The target is a GNAT family acetyltransferase.

Target sequence: MSQITFKKVGLDNVNILQNLAIETFRQTFSHDNSEEQLQAFFNESYTLPVLKSEITHAESDTYFVYLDTDLVGYLKVNWGSQQTEKALDKAFEIQRIYLLDAYQGKGIGKATFEFALDLAYKSGLDWAWLGVWEFNHKAQAFYAKYGFEKFSEHQFSVGDKVDTDWLLRKSLH

Starting minibinder: DDDDDAVKAVEAERLFREFFVRNRRPLRRVLSRERIEAIIRRAVERFGRRFLDPDAIEPLFRRILALVYADQ

Modelled complex:
Amino acid sequence: MSQITFKKVGLDNVNILQNLAIETFRQTFSHDNSEEQLQAFFNESYTLPVLKSEITHAESDTYFVYLDTDLVGYLKVNWGSQQTEKALDKAFEIQRIYLLDAYQGKGIGKATFEFALDLAYKSGLDWAWLGVWEFNHKAQAFYAKYGFEKFSEHQFSVGDKVDTDWLLRKSLH
Amino acid sequence: DDDDDAVKAVEAERLFREFFVRNRRPLRRVLSRERIEAIIRRAVERFGRRFLDPDAIEPLFRRILALVYADQ
């Protein structure tokens, strides 16, 4: 029986996070890019000092996601000053769930989201929250199943266009 | 359980936005605009076909491209 487990990222395994980020990038861009071009990206954005700085911030945690012994993705959660929006008092943000393409469709994403919610319930905070693009209807429906409700929007302008994210929250009490 | 596709639909837009914004400067330094547009379109179409409504694919492409070139 396959087993989904989670391991907190720290300084002793941040090189594993670097390798995962590089593999994610290769899976997205390798069809159209030379290895030299890919290395230019890695040498600026995914160095160990950069990643160490990101994972050692207080008020943020990153978790590896494993299926048995295979590293299949990661989860990033934030609170306090590290939240991407100042949307709610005493709130726990679920910022990112990422899974490698080869492991999608196996219940791992749902299990990872439920793990993040369990972290939120254990945090002692009042709310879990997240952002979702206004046109991402599948994501909106998924979050609604867990009791998330829209409470605000974040709009940003690019030229003469306005893009909108919905901000959704769930009470932790 | 098929809720994995719903979770991935959550992340398709966020991951691409964060990923492309993080890398926008090295992308623009190394590649032409035409090449960057092709990369974004391929990525958006690859994940969007699995995870988004078909009518969201072109808007997502435009959103990501604009973020890469907006410099903020």

All structures and binding effects described here, however plausible, are predictions rather than measurements.

Trial 1 makes the replacements E18Y and N23Q in the starting binder, the initial reference. Predicted binding is weaker. In the first helix, E18 forms a salt bridge with target R96 and N23 hydrogen-bonds to target S45. The variant cannot be placed reliably, so neither replacement can be singled out.

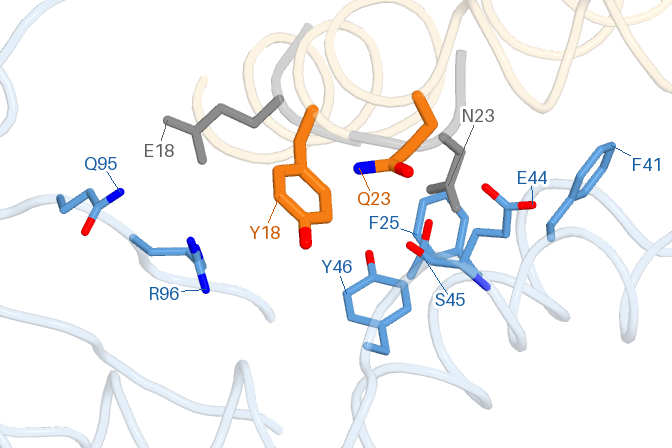
E18Y and N23Q near target R96 and S45, with old side chains gray, new ones orange and target residues blue. The close-ups each come from a single predicted structure, whose polar contacts are dashed; a bond that most other predictions lack is treated as absent in the text.

Trial 2 combines V7G, R22T and P26V, and the modelled interface deteriorates. The new pose is uncertain, but glycine would give up V7's packing against target I97 and F142, and threonine cannot keep R22's salt bridge to target E54.

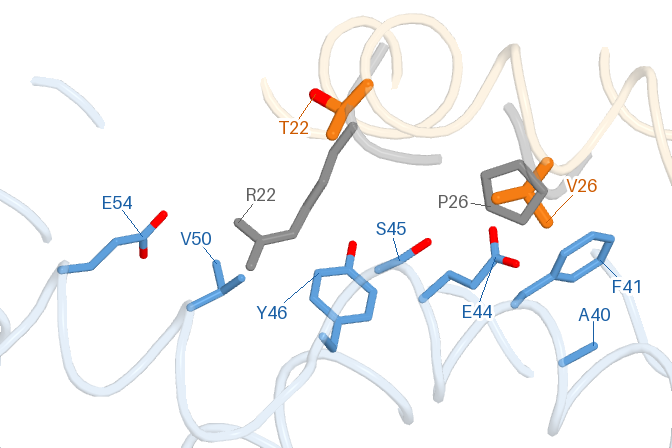
R22T and P26V beside target F41, E44 and E54.

Trial 3 makes E18Y alone, and computed binding goes up. The binder trades its salt bridge with target R96 for ring packing against target F156 and a hydrogen bond to target D165. Tyrosine seems to suit this patch by offering both an aromatic face and a polar tip. This design becomes the reference.

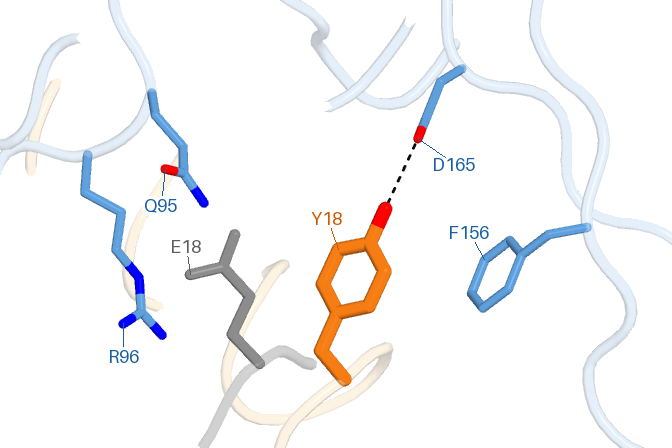
E18Y among target R96, F156 and D165.

Trial 4, with R17F, L31Q and A38K, comes out far behind in the prediction. R17 lies against target W133 and F156 and pairs with target D163 and D165. None of the new side chains holds a lasting contact, and the binder shifts. Removing a positive charge from beside the aspartates is a likely cause.

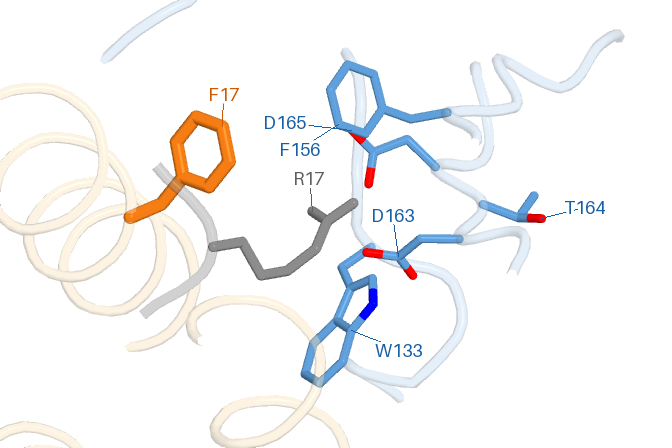
R17F near target W133, F156, D163 and D165.

Trial 5 pairs the reversal Y18E with R46E, and computed binding goes down. Position 18 regains target R96 but surrenders the tyrosine's contacts. In the second helix, position 46 loses target Q27 and a salt bridge to target D101, which glutamate may repel.

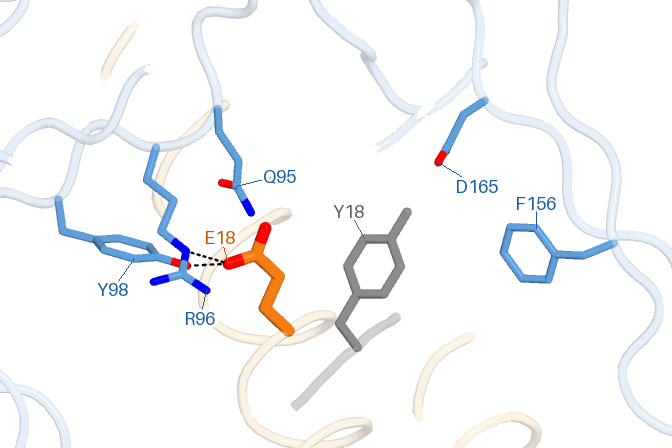
Y18E with target R96, F156 and D165.

Trial 6 introduces K8L, and predicted binding is weaker. Leucine rests against target L99 and Q104, but its hydrocarbon side chain cannot reproduce lysine's hydrogen bond to the L99 backbone. Here, the added packing apparently fails to compensate.

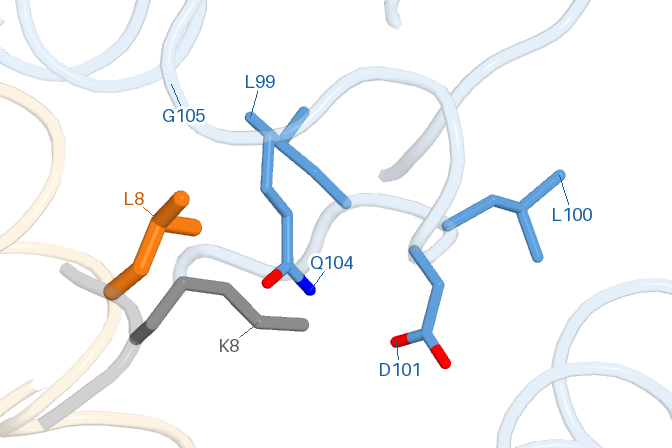
K8L beside target L99 and Q104.

Trial 7 brings together D3V, N23V and F51Q. The modelled interface deteriorates sharply. In the reference, D3 pairs with target K145, N23 touches target F41, and F51 meets target Q104. Valine cannot keep the salt bridge, but without a dependable pose the cause remains open.

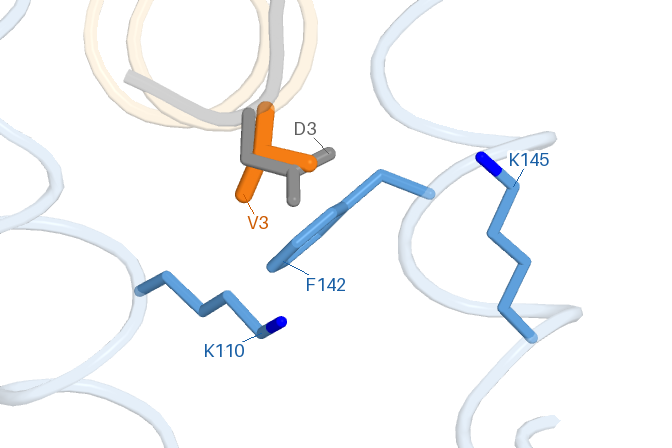
D3V near target K110, F142 and K145.

In trial 8, A6W, K8H and R29K send computed binding far down. A6 fits against target K138 and F142, where tryptophan may be too bulky. K8's hydrogen bond to target L99 and R29's salt bridge to target E44 are also at stake, although no reliable structure shows their fate.

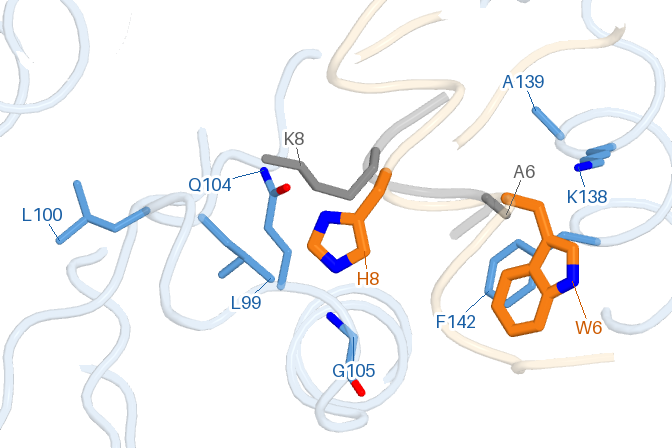
A6W and K8H with target L99, Q104, K138 and F142.

Trial 9 makes P26K and I39N, and predicted binding is much weaker. K26 reaches target F41 and S45, while position 39 exchanges packing against target F29 for a hydrogen bond to target N33. Binder D4 and K8 meanwhile lose bonds to the target backbone. New polar contacts need not repay what is lost elsewhere.

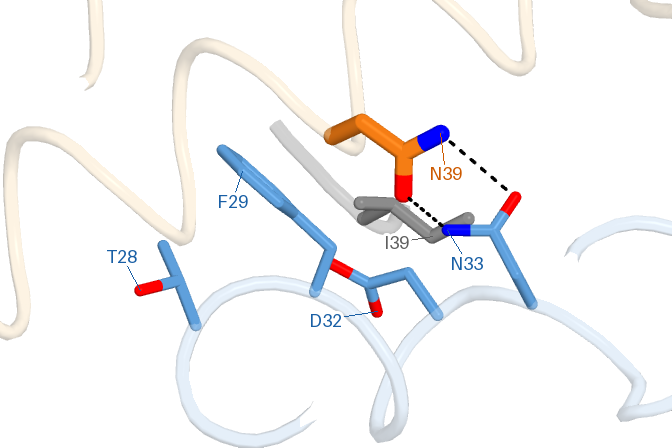
I39N beside target F29 and N33.

Trial 10 applies N23E, V30R and R35E, and comes out far behind in the prediction. Originally, N23 touches target F41, while R35 and the backbone of V30 hydrogen-bond to target Q37. Glutamate at 23 might be repelled by nearby target E44, but the variant's placement is too uncertain to tell.

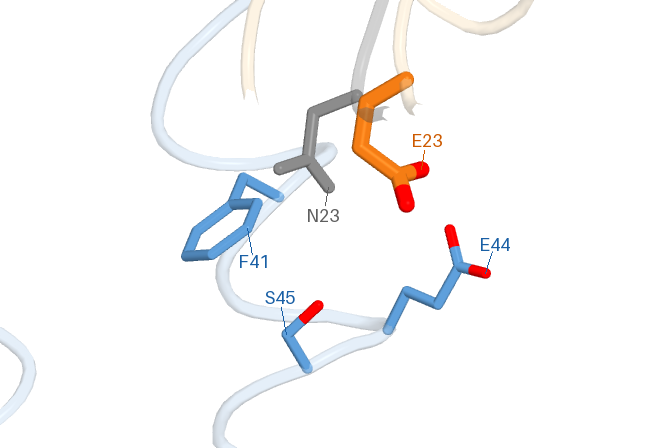
N23E near target F41, E44 and S45.

Trial 11 combines K8L, A12K and P59E, and the modelled interface improves. Positions 12 and 59 previously had no stable partners. Now K12 forms a salt bridge with target D101, hydrogen-bonds to target T28 and touches target Y98, while E59, in the third helix, lies against target W133 and F135. The pose adjusts, with L8 again meeting target L99 and Q104. Since K8L alone was unfavorable, its companions probably supply the gain. All three enter the reference.

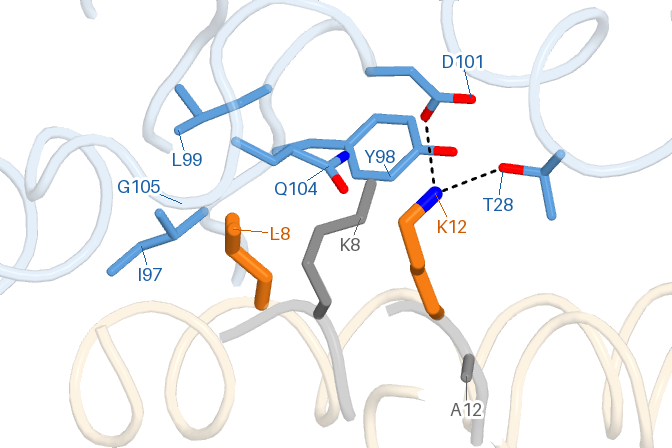
K8L and A12K among target T28, Y98, L99, D101 and Q104.

Trial 12 restores proline with E59P, and computed binding goes down. Proline only grazes target W133 and no longer reaches target F135. This isolates a contribution from E59, which stays. Its longer side chain may cover the aromatic surface better, and glutamate is generally easier to accommodate in a helix.

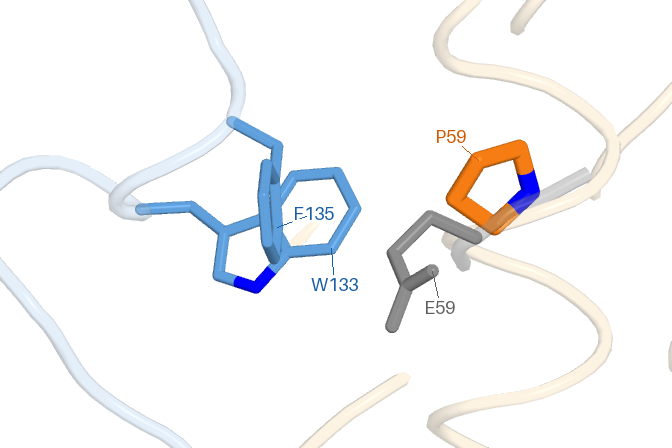
E59P beside target W133 and F135.

With A6V, R63Y and L67Y in trial 13, predicted binding is far weaker. V6 adds a contact with target A139, and Y67 keeps target V158 and D163 but loses K161. Y63 still touches target D163, yet lacks arginine's salt bridges to target E134 and D163 and its hydrogen bond to the target V162 backbone. That lost network is a plausible explanation.

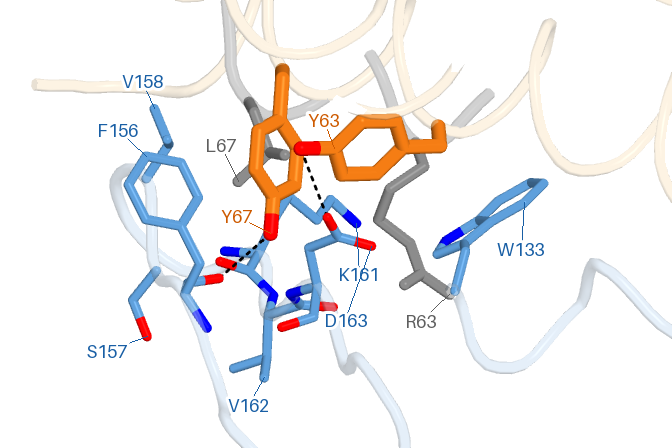
R63Y and L67Y near target V158, K161, V162 and D163.

Trial 14, with L15R and P26R, comes out ahead in the prediction. L15 simply rested against target F29 and Y98. R15 hydrogen-bonds to target T24, Y46, Y74 and Y98 and lies against target F25. This aromatic pocket is also rich in hydroxyl groups, which appears to suit arginine's long stem and hydrogen-donating tip. R26 merely brushes target A40 and E44, so R15 is the likelier contributor, though it is not tested alone. The reference takes both replacements.

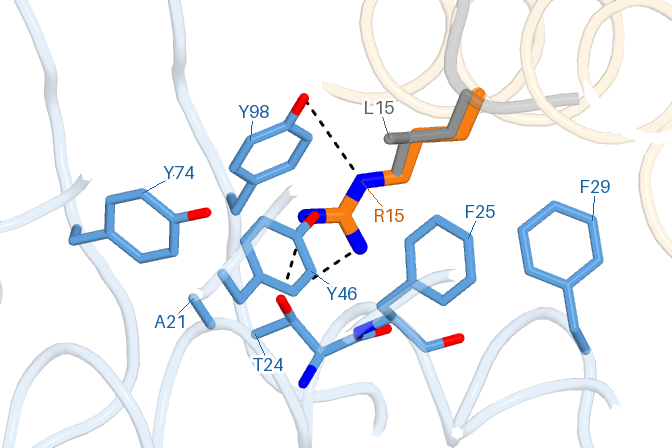
L15R among target T24, F25, Y46, Y74 and Y98.

Trial 15 makes R15E, N23Q and F47Q, and the modelled interface deteriorates greatly. No trustworthy pose emerges. N23 and F47 have little contact with the target in the reference, so suspicion falls on R15E: glutamate is shorter and cannot donate arginine's hydrogen bonds.

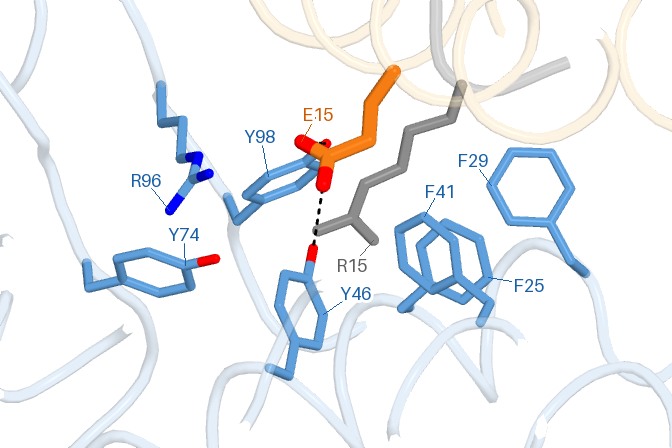
R15E with target F25, Y46, Y74 and Y98.

Trial 16 introduces R17L, V21E and R46T, and computed binding goes down steeply. Position 17 loses target W133 and its salt bridges to target D163 and D165. Position 21 lets go of target F156, and position 46 loses its salt bridge to target D32, keeping only a faint contact with target H31. The result fits a need for R17, as in trial 4, although both trials carry other changes.

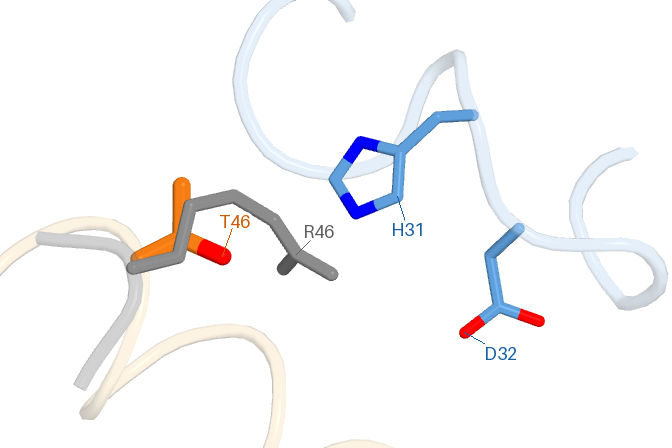
R46T beside target H31 and D32.

The best design is that of trial 14, carrying K8L, A12K, L15R, E18Y, P26R and P59E. It comes out far ahead of the start in the prediction, with a confidently modelled interface.

Final sequence: DDDDDAVLAVEKERRFRYFFVRNRRRLRRVLSRERIEAIIRRAVERFGRRFLDPDAIEELFRRILALVYADQ

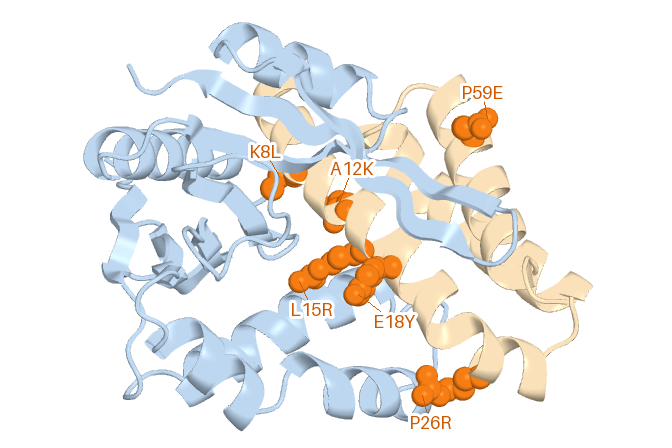
The final complex, with the target pale blue, the binder pale orange and side chains that differ from the start as orange spheres.

Against this target, the predictions favor a first helix that mixes charged and nonpolar anchors. Acidic D3 pairs with target K110 and K145, and D4 hydrogen-bonds to the target backbone from G105 to K110. Small A6 and nonpolar V7 fit against target F142, while aromatic F16, F19 and F20 gather around target F29. Arginine suits position 15, in the target's tyrosine-lined pocket.

The predictions also favor positive side chains opposite the target's acids: binder K12 at D101, R17 at D163 and D165, R42 and R46 at D32, and R63 at E134 and D163. Glutamate is preferred to proline at binder position 59. Tyrosine at 18 helps when introduced, although it keeps no steady contact in the final model.

The changes to avoid, judging mostly from combined replacements, are removing or reversing those charges, enlarging A6, and stripping nonpolar side chains from binder positions 7, 21 and 39.